The target is a type II toxin-antitoxin system RelE/ParE family toxin from Acidobacteriota.

Target sequence: MAYRVKISARAERDLMEIYEHIRAEESERAKNWYFGLGETILSLHNMPGRCPTAPENRKLRQLLYGNKPNVYRLIFRITRKSSHVDVLHIRHGARSQFRISDIK

Starting nanobody, numbered sequentially along the chain: QVKLEESGGGLVQAGGSLRLSCAASGRTSSIFEMGWFRQTPGKERELVAAIFWSIGVTHYADSVKGRFTISRDNAKSTVYLQMNSLKPEDTAVYYCAARSTDPVAWYWGPGTQVTVSS

Modelled complex:
């Protein structure tokens, strides 16, 4: 069964910050990469349980996107009862662990 | 369901301009991105331009970069493709497409013919 993909307000802000950080308006390669991030987010509609759990919280999962040194972690929650995925954060792989208090 | 309707296609001389429009209706609140694809007979559809709906980020195929501009009007649930400096190789059927999140699916318009004469 395919899952609905919900993108949290925090994840939308993360997407805007990533766009600005990579200076995508100045590079077609950066824009192509950013488009691929969007496709990767939507891929979670299919078998999201394939993704490993996040080290910070075993109730959350992560999906990696990108190439070194710019690898990002898509942090999401699966709700099987209602068949949806909540994308909660999109963080650079080198960053510190997020805090549980950052999740509403 | 999302329903898409294109307009603005036609015949134009090389170097000319056209503006395509695509109006979305139905469950437009679930749209994640919209864009334009084009297809010539015997070839696969190719992406021309796309825009992420909520944040407005755009992407273009190399072949149209600098000549085509995608834009949106969220209030009208409509995307536009401004096509300038048209070349005969731009001749194709242009399809509006939308990718939704609920359900995750592609929706396609019926297509509009663009013909660029020498």
């Amino acid at each position: 069964m395919a899952y609905r993909v919900k993108i949290s307000a925090r994840a939308e802000r993360d997407l805007m910050e990533i766009y600005e950080h990579i200076r995508a308006e100045e590079s077609e390669r950066a824009k192509n990469w950013y488009f691929g991030l969007g496709e990767t987010i939507l891929s979670l509609h299919n078998m999201p349980g394939r993704c490993p759990t996040a080290p910070e919280n075993r109730k959350l999962r992560q999906l990696l996107y990108g190439n070194k040194p710019n690898v990002y972690r898509l942090i999401f929650r699966i709700t099987r009862k209602s068949s949806h995925v909540d994308v909660l954060h999109i963080r650079h792989g080198a960053r510190s662990q997020f805090r549980i208090s950052d999740i509403k | 369901q999302v329903k898409l309707e294109e307009s603005g296609g036609g015949l134009v001389q090389a170097g000319g301009s056209l503006r395509l429009s695509c109006a979305a209706s139905g469950r437009t609140s679930s749209i994640f991105e919209m864009g334009w694809f084009r297809q010539t007979p015997g070839k696969e559809r190719e992406l021309v331009a796309a825009i992420f709906w909520s944040i407005g980020v755009t992407h273009y195929a190399d072949s149209v970069k600098g000549r085509f501009t995608i834009s949106r009007d969220n209030a009208k649930s409509t995307v536009y493709l401004q096509m300038n400096s048209l070349k005969p190789e731009d001749t194709a059927v242009y399809y509006c497409a939308a990718r939704s999140t609920d359900p995750v699916a592609w929706y396609w318009g019926p297509g509009t013919q663009v013909t660029v004469s020498s």

All structures and binding changes here are computed predictions, and none has been checked by measurement.

## Trial 1: A50V/V57T

Both replacements are in the binder's CDR2, where Ala50 grazes target Phe35 and Val57 rests against target Tyr19 and Tyr34. The pair is computed to be unfavorable, so the starting nanobody remains the working design. The variant has no reliably modelled pose. A hydroxyl at 57 may suit the aromatic surface poorly, or valine may crowd position 50, but the effects cannot be separated.

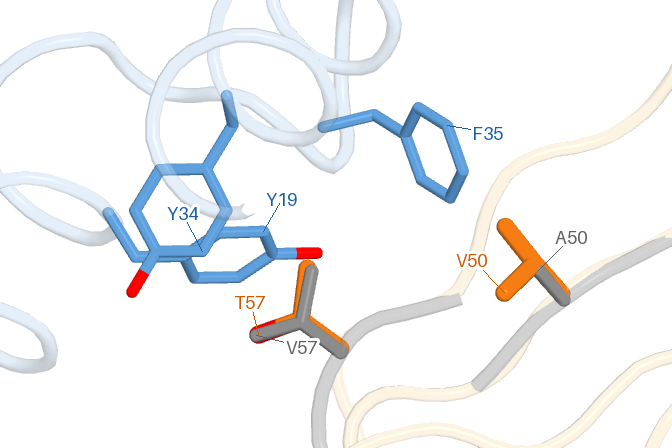
A50V/V57T laid onto the earlier pose near target Tyr19, Tyr34 and Phe35, with old side chains gray, new ones orange and target residues blue. The close-ups each come from a single predicted structure, whose polar contacts are dashed; the text counts only contacts that most of the models share.

## Trial 2: F52D

Phe52 in CDR2 lies against Tyr34, Phe35 and Gly38 of a target helix. With aspartate there, predicted affinity falls, and the binder's placement becomes uncertain. Glycine leaves room on a helix face for a ring to lie flat, and a short, charged side chain probably cannot cover that patch or pay for shedding its water.

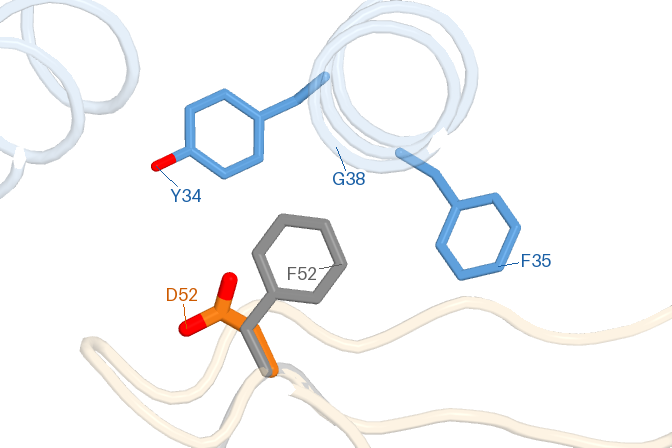
F52D beside target Tyr34, Phe35 and Gly38.

## Trial 3: S54H/T101I

Ser54 in CDR2 just reaches target Glu12, while Thr101 in CDR3 makes a backbone-to-backbone hydrogen bond with Val5 on a target strand. Replacing both is computed to be unfavorable. No dependable pose emerges. Isoleucine has the same backbone groups as threonine, so the cause may be added bulk at either site or the loss of a hydroxyl.

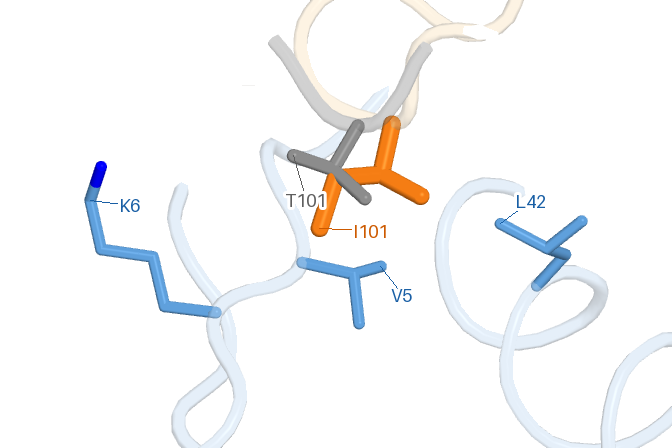
T101I with target Val5, Lys6 and Leu42.

## Trial 4: I55T

The binder's Ile55, in CDR2, sits against target Met16 and Tyr34. Predicted affinity falls when it becomes threonine, and the complex cannot be modelled with confidence. Threonine keeps the branching but is shorter and more polar, so it likely covers these hydrophobic neighbors less well.

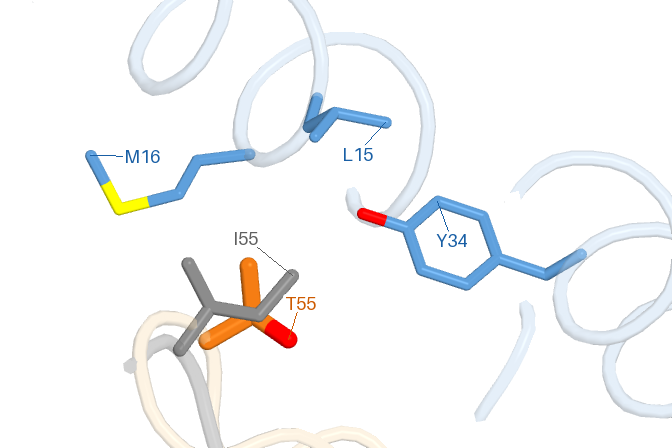
I55T laid onto the earlier pose, near target Leu15, Met16 and Tyr34.

## Trial 5: A50T/V57P

This trial returns to binder Ala50, at the edge of target Phe35, and Val57, against target Tyr19 and Tyr34. The combination is computed to be favorable and becomes the working design. Thr50 still only brushes Phe35, and Pro57 contacts Tyr19, so new contacts do not explain the gain. Proline may stiffen CDR2 while keeping a nonpolar face toward the tyrosine, though Thr50 could also contribute.

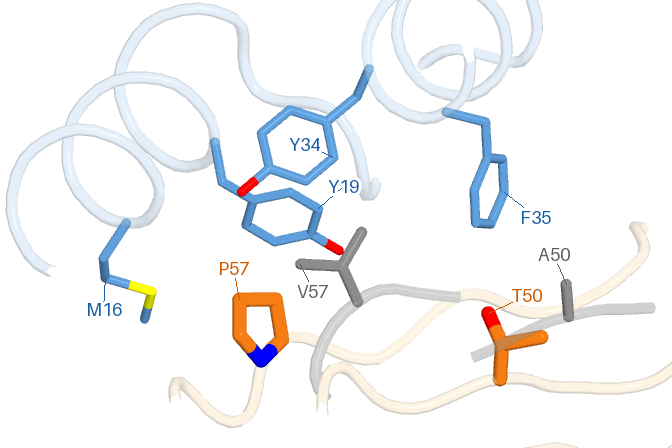
A50T/V57P among target Met16, Tyr19, Tyr34 and Phe35.

## Trial 6: V104I

In the working design, Val104 of CDR3 leans on target His45. Isoleucine adds just one carbon, yet predicted affinity falls sharply. The variant has no trustworthy pose, so no clash can be identified, but the result suggests a site with little tolerance for a different shape.

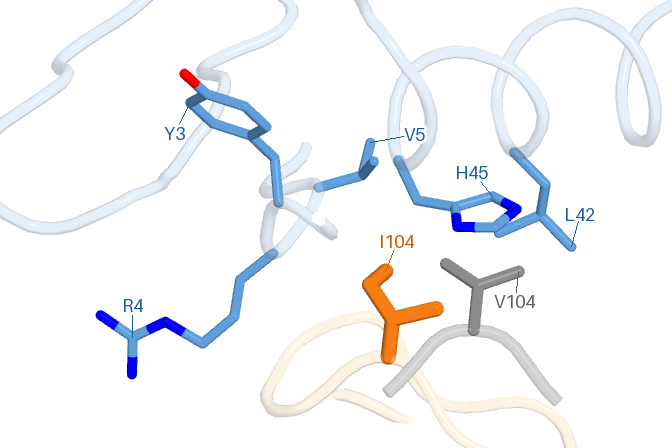
V104I with target Val5, Leu42 and His45.

## Trial 7: P103T/V104A

Binder Pro103 has no persistent contact with the target, and its neighbor Val104 touches target His45. This pair is computed to be strongly unfavorable, leaving the binding geometry unresolved. Alanine may underfill the valine's place, and removing proline may loosen CDR3. This trial alone cannot tell the two apart.

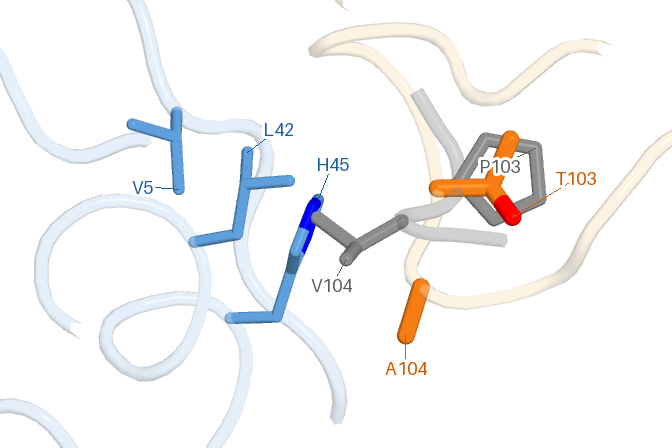
P103T/V104A near target Val5, Leu42 and His45.

## Trial 8: D102S/V104N

Asp102 in CDR3 lies along target Arg4 and forms a salt bridge with it, while Val104 meets target His45. Predicted affinity falls steeply with the two replacements, and no convincing pose is found. Serine cannot supply the negative charge, and asparagine puts a polar amide in place of a hydrophobic group. Either could account for the loss.

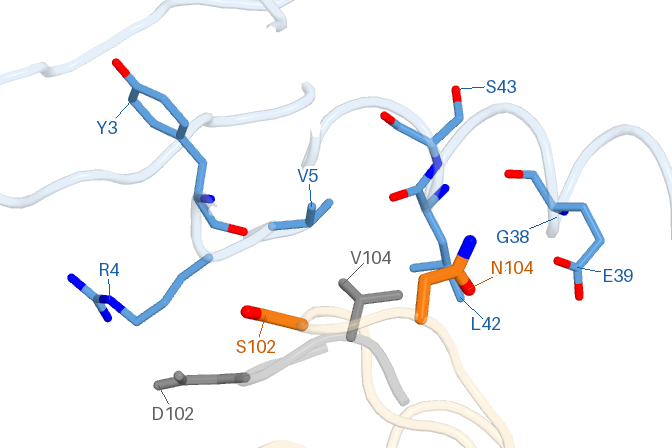
D102S/V104N laid onto the earlier pose, near target Arg4, Val5 and Leu42.

## Trial 9: E33Q/S100N

Glu33 in CDR1 skims target Phe35, and in the starting model it also sits near the like charge of target Glu39. Ser100 in CDR3 has no lasting target contact. Together the replacements are computed to be strongly favorable, and both enter the working design.

Gln33 lightly touches Phe35 and Glu39, Asn100 makes no consistent contact, and binder Thr50 now settles against Phe35. Removing a negative charge beside Glu39 is the likeliest explanation, although Asn100 could help by shaping CDR3.

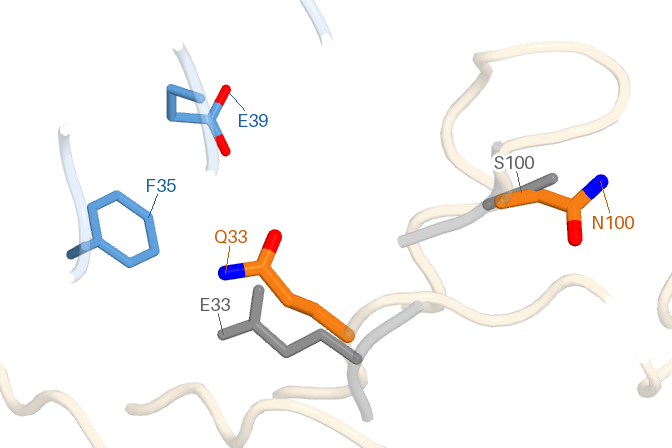
E33Q/S100N with target Phe35 and Glu39.

## Trial 10: Q33Y

The binder's Gln33 makes only glancing contact with target Phe35 and Glu39. With tyrosine, predicted affinity rises, and the replacement is carried forward. Tyr33 presses against both residues and hydrogen bonds to Glu39. It probably suits this mixed surface by offering a ring to the phenylalanine and a hydroxyl to the glutamate while remaining uncharged.

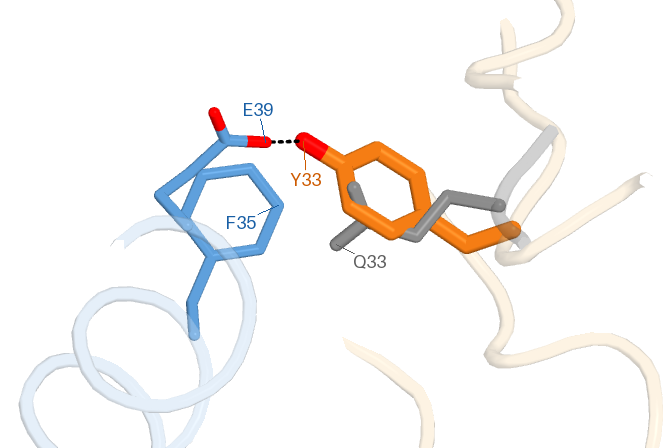
Q33Y beside target Phe35 and Glu39.

## Trial 11: P103T/V104A

The pair from trial 7 is now applied to the updated working design, where Pro103 still has no stable target contact and Val104 touches target Val5 and His45. Again it is computed to be strongly unfavorable.

Thr103 gains a hydrogen bond to His45 involving backbone, and binder Pro57 reaches target Met16, but Ala104 keeps only His45. The Asp102 salt bridge to target Arg4 disappears, as does the packing of binder Tyr33 against Glu39 and Thr50 against Phe35. A weaker hold at the target strand may shift the whole interface.

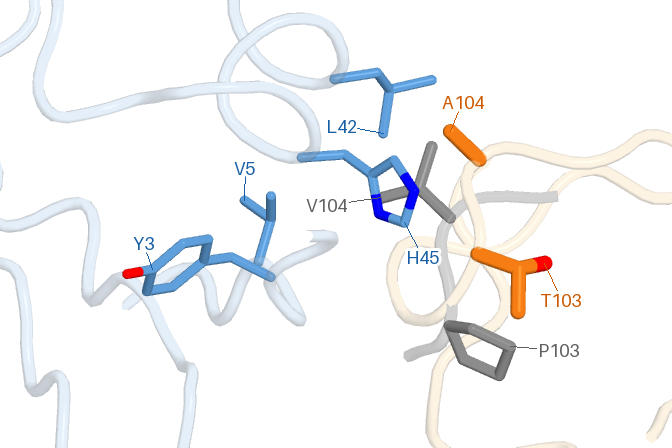
P103T/V104A with target Tyr3, Val5, Leu42 and His45.

## Trial 12: T50F/V104A

Binder Thr50 rests against target Phe35, and Val104 against target Val5 and His45. Enlarging the first while shrinking the second makes predicted affinity fall sharply. The model gives no clear placement. Phenylalanine may be too bulky at 50, but V104A has already appeared in other large predicted losses and could be enough by itself.

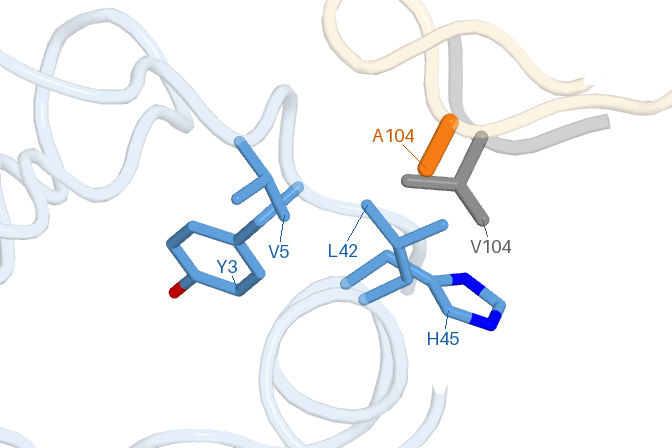
V104A near target Val5, Leu42 and His45.

## Trial 13: V104A

Here the only residue replaced is binder Val104, which spans target Val5 and His45. Alanine alone is computed to be strongly unfavorable. It retains His45 but no longer reaches Val5. Taken with the isoleucine result, this suggests that valine has just the size and shape needed between the target's strand and helix. It also means that V104A's companions in other trials cannot be judged from those losses.

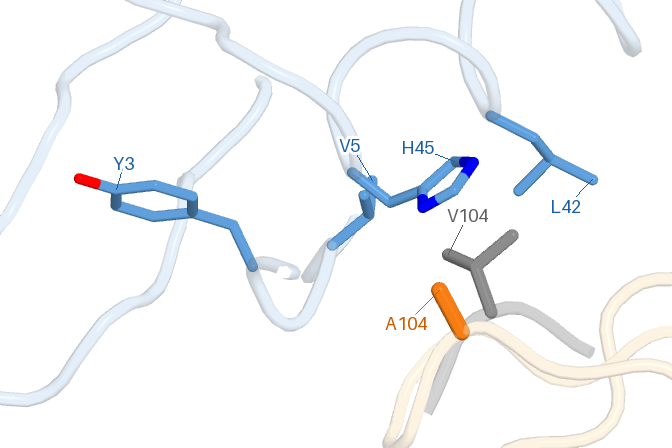
V104A on its own, with target Tyr3, Val5, Leu42 and His45.

## Trial 14: N100S/P103T

In CDR3, Asn100 now brushes target Leu42, while Pro103 has no regular partner on the target. Predicted affinity falls with this pair.

Ser100 makes no steady contact, and Thr103 grazes His45. Binder Tyr33 trades its packing against Glu39 for a hydrogen bond to that residue's backbone and contact with Leu42, and Ile55 reaches target Glu12. However, Thr50 loses its hold on Phe35, and Val104 loses Val5. One or both original residues may help by positioning CDR3.

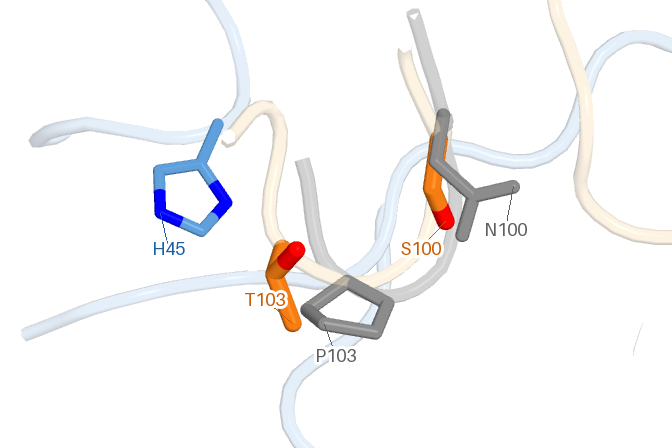
N100S/P103T near target His45.

## Trial 15: T50F/P103T

This trial replaces binder Thr50, which lies against target Phe35, and Pro103, which has no sustained contact. The result is computed to be strongly unfavorable.

Phe50 still meets Phe35, and Thr103 skims His45. Elsewhere, binder His59 loses its hydrogen bond to target Asn32, framework Lys65 no longer lies against target Glu28, and Tyr33 stops packing against Glu39. The larger ring may push this side of the binder away from the helix, though P103T's share is unknown.

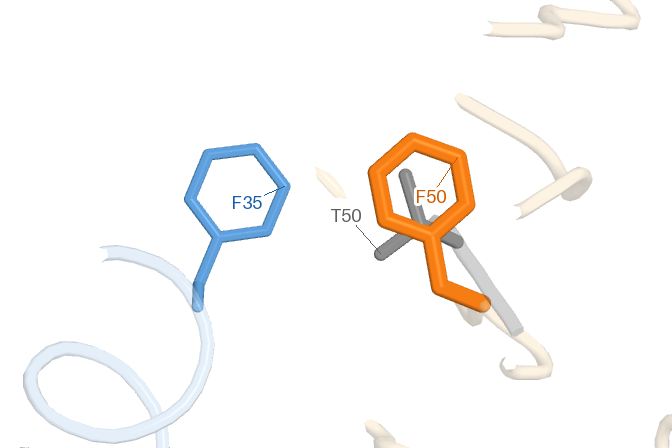
T50F beside target Phe35.

## Trial 16: I55V/V104A

Binder Ile55 nestles among target Leu15, Met16 and Tyr34, and Val104 contacts target Val5 and His45. When both are shortened, predicted affinity falls steeply and the pose becomes unreliable. Valine might fill the space at 55 less well, but V104A alone already gives a large predicted loss, so the effect of I55V remains open.

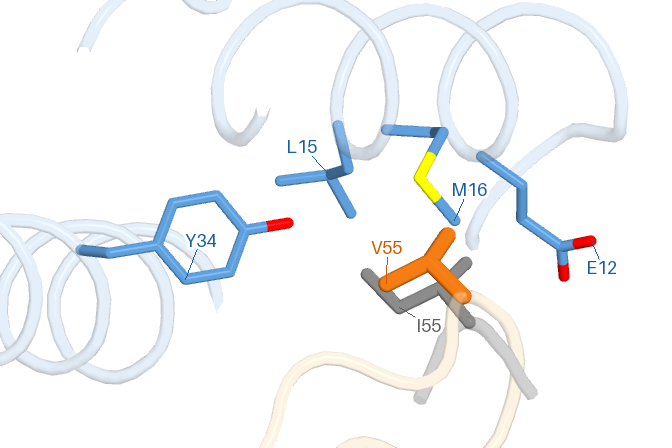
I55V with target Glu12, Leu15, Met16 and Tyr34.

## Trial 17: F52V/V104A

The binder's Phe52 covers target Tyr34 and Gly38, while Val104 sits against target Val5 and His45. These replacements are computed to be strongly unfavorable.

Val52 only grazes Tyr34, and Ala104 loses Val5. Binder Tyr33 picks up contact with Gly38 and hydrogen bonds to the backbones of Phe35 and Glu39, perhaps moving into the vacated space. The thinner contact at 52 fits a need for a broad ring, although V104A could explain the outcome alone.

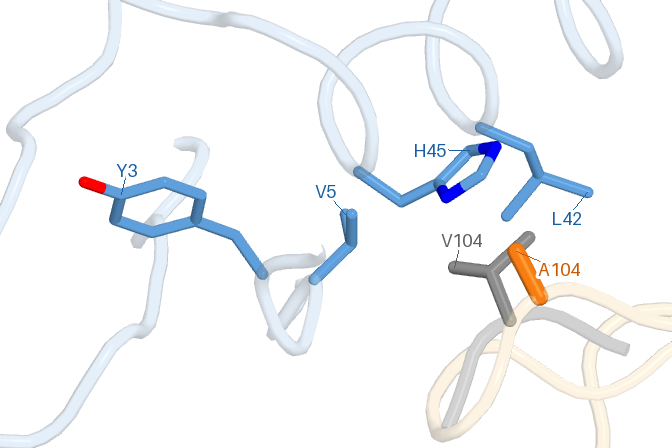
V104A among target Tyr3, Val5, Leu42 and His45.

## Trial 18: P57V/T101W

Binder Pro57 lies against target Tyr19 and Tyr34. Thr101 hydrogen bonds to the backbone of target Val5 through both its own backbone and its side chain, and also touches Val5 and Leu42. Predicted affinity falls sharply on replacing the two.

Val57 keeps only Tyr19, and Trp101 contacts Ile7 without the bonds to Val5. Binder Phe52 also loses target Gly38, and Ile55 loses Leu15. Tryptophan is probably too large to let CDR3 pair with the strand, but giving up proline may contribute too.

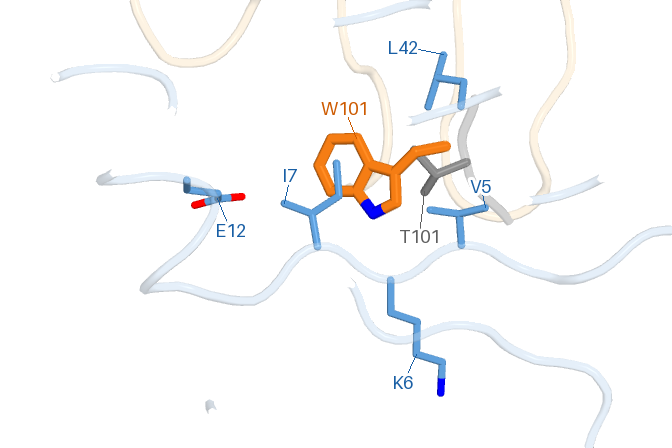
T101W with target Val5, Ile7 and Leu42.

## The resulting design

The best design overall is the one from trial 10, carrying E33Y/A50T/V57P/S100N. Its predicted affinity is far above that of the starting nanobody, and its interface is modelled with confidence.

Final sequence: QVKLEESGGGLVQAGGSLRLSCAASGRTSSIFYMGWFRQTPGKERELVATIFWSIGPTHYADSVKGRFTISRDNAKSTVYLQMNSLKPEDTAVYYCAARNTDPVAWYWGPGTQVTVSS

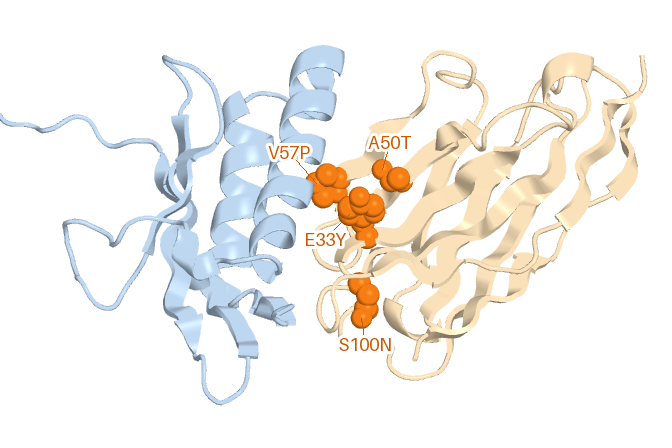
The final complex, with the target pale blue, the binder pale orange and side chains that differ from the start as orange spheres.

## What the predictions favor

On the target's helices, the predictions favor aromatic and hydrophobic cover. Binder Phe32 meets Ile7, Gly38 and Leu42, Phe52 covers Tyr34 and Gly38, and Ile55 fits among Leu15, Met16 and Tyr34. Beside target Phe35 and Glu39, position 33 does best with an uncharged ring that can donate a hydrogen bond. Compact Thr50 against Phe35 and Pro57 against Tyr19 and Tyr34 are favored as a pair.

At the target strand, the favored CDR3 has a small, hydrogen-bonding Thr101 against Val5, an acidic Asp102 facing Arg4, and valine at 104 between Val5 and His45. Position 104 is the clearest constraint, since both a larger and a smaller side chain bring large predicted losses.

The model also holds salt bridges from binder Arg99 to target Glu39 and Lys65 to Glu28, and hydrogen bonds from binder Ser54 to target Glu12 and His59 to Asn32, though none is tested in isolation.

The predictions argue against aspartate at 52, threonine at 55 and any of the replacements tried at 104. On evidence from paired replacements only, they also discourage a negative charge at 33, bulky side chains at 50 or 101, and giving up Pro103.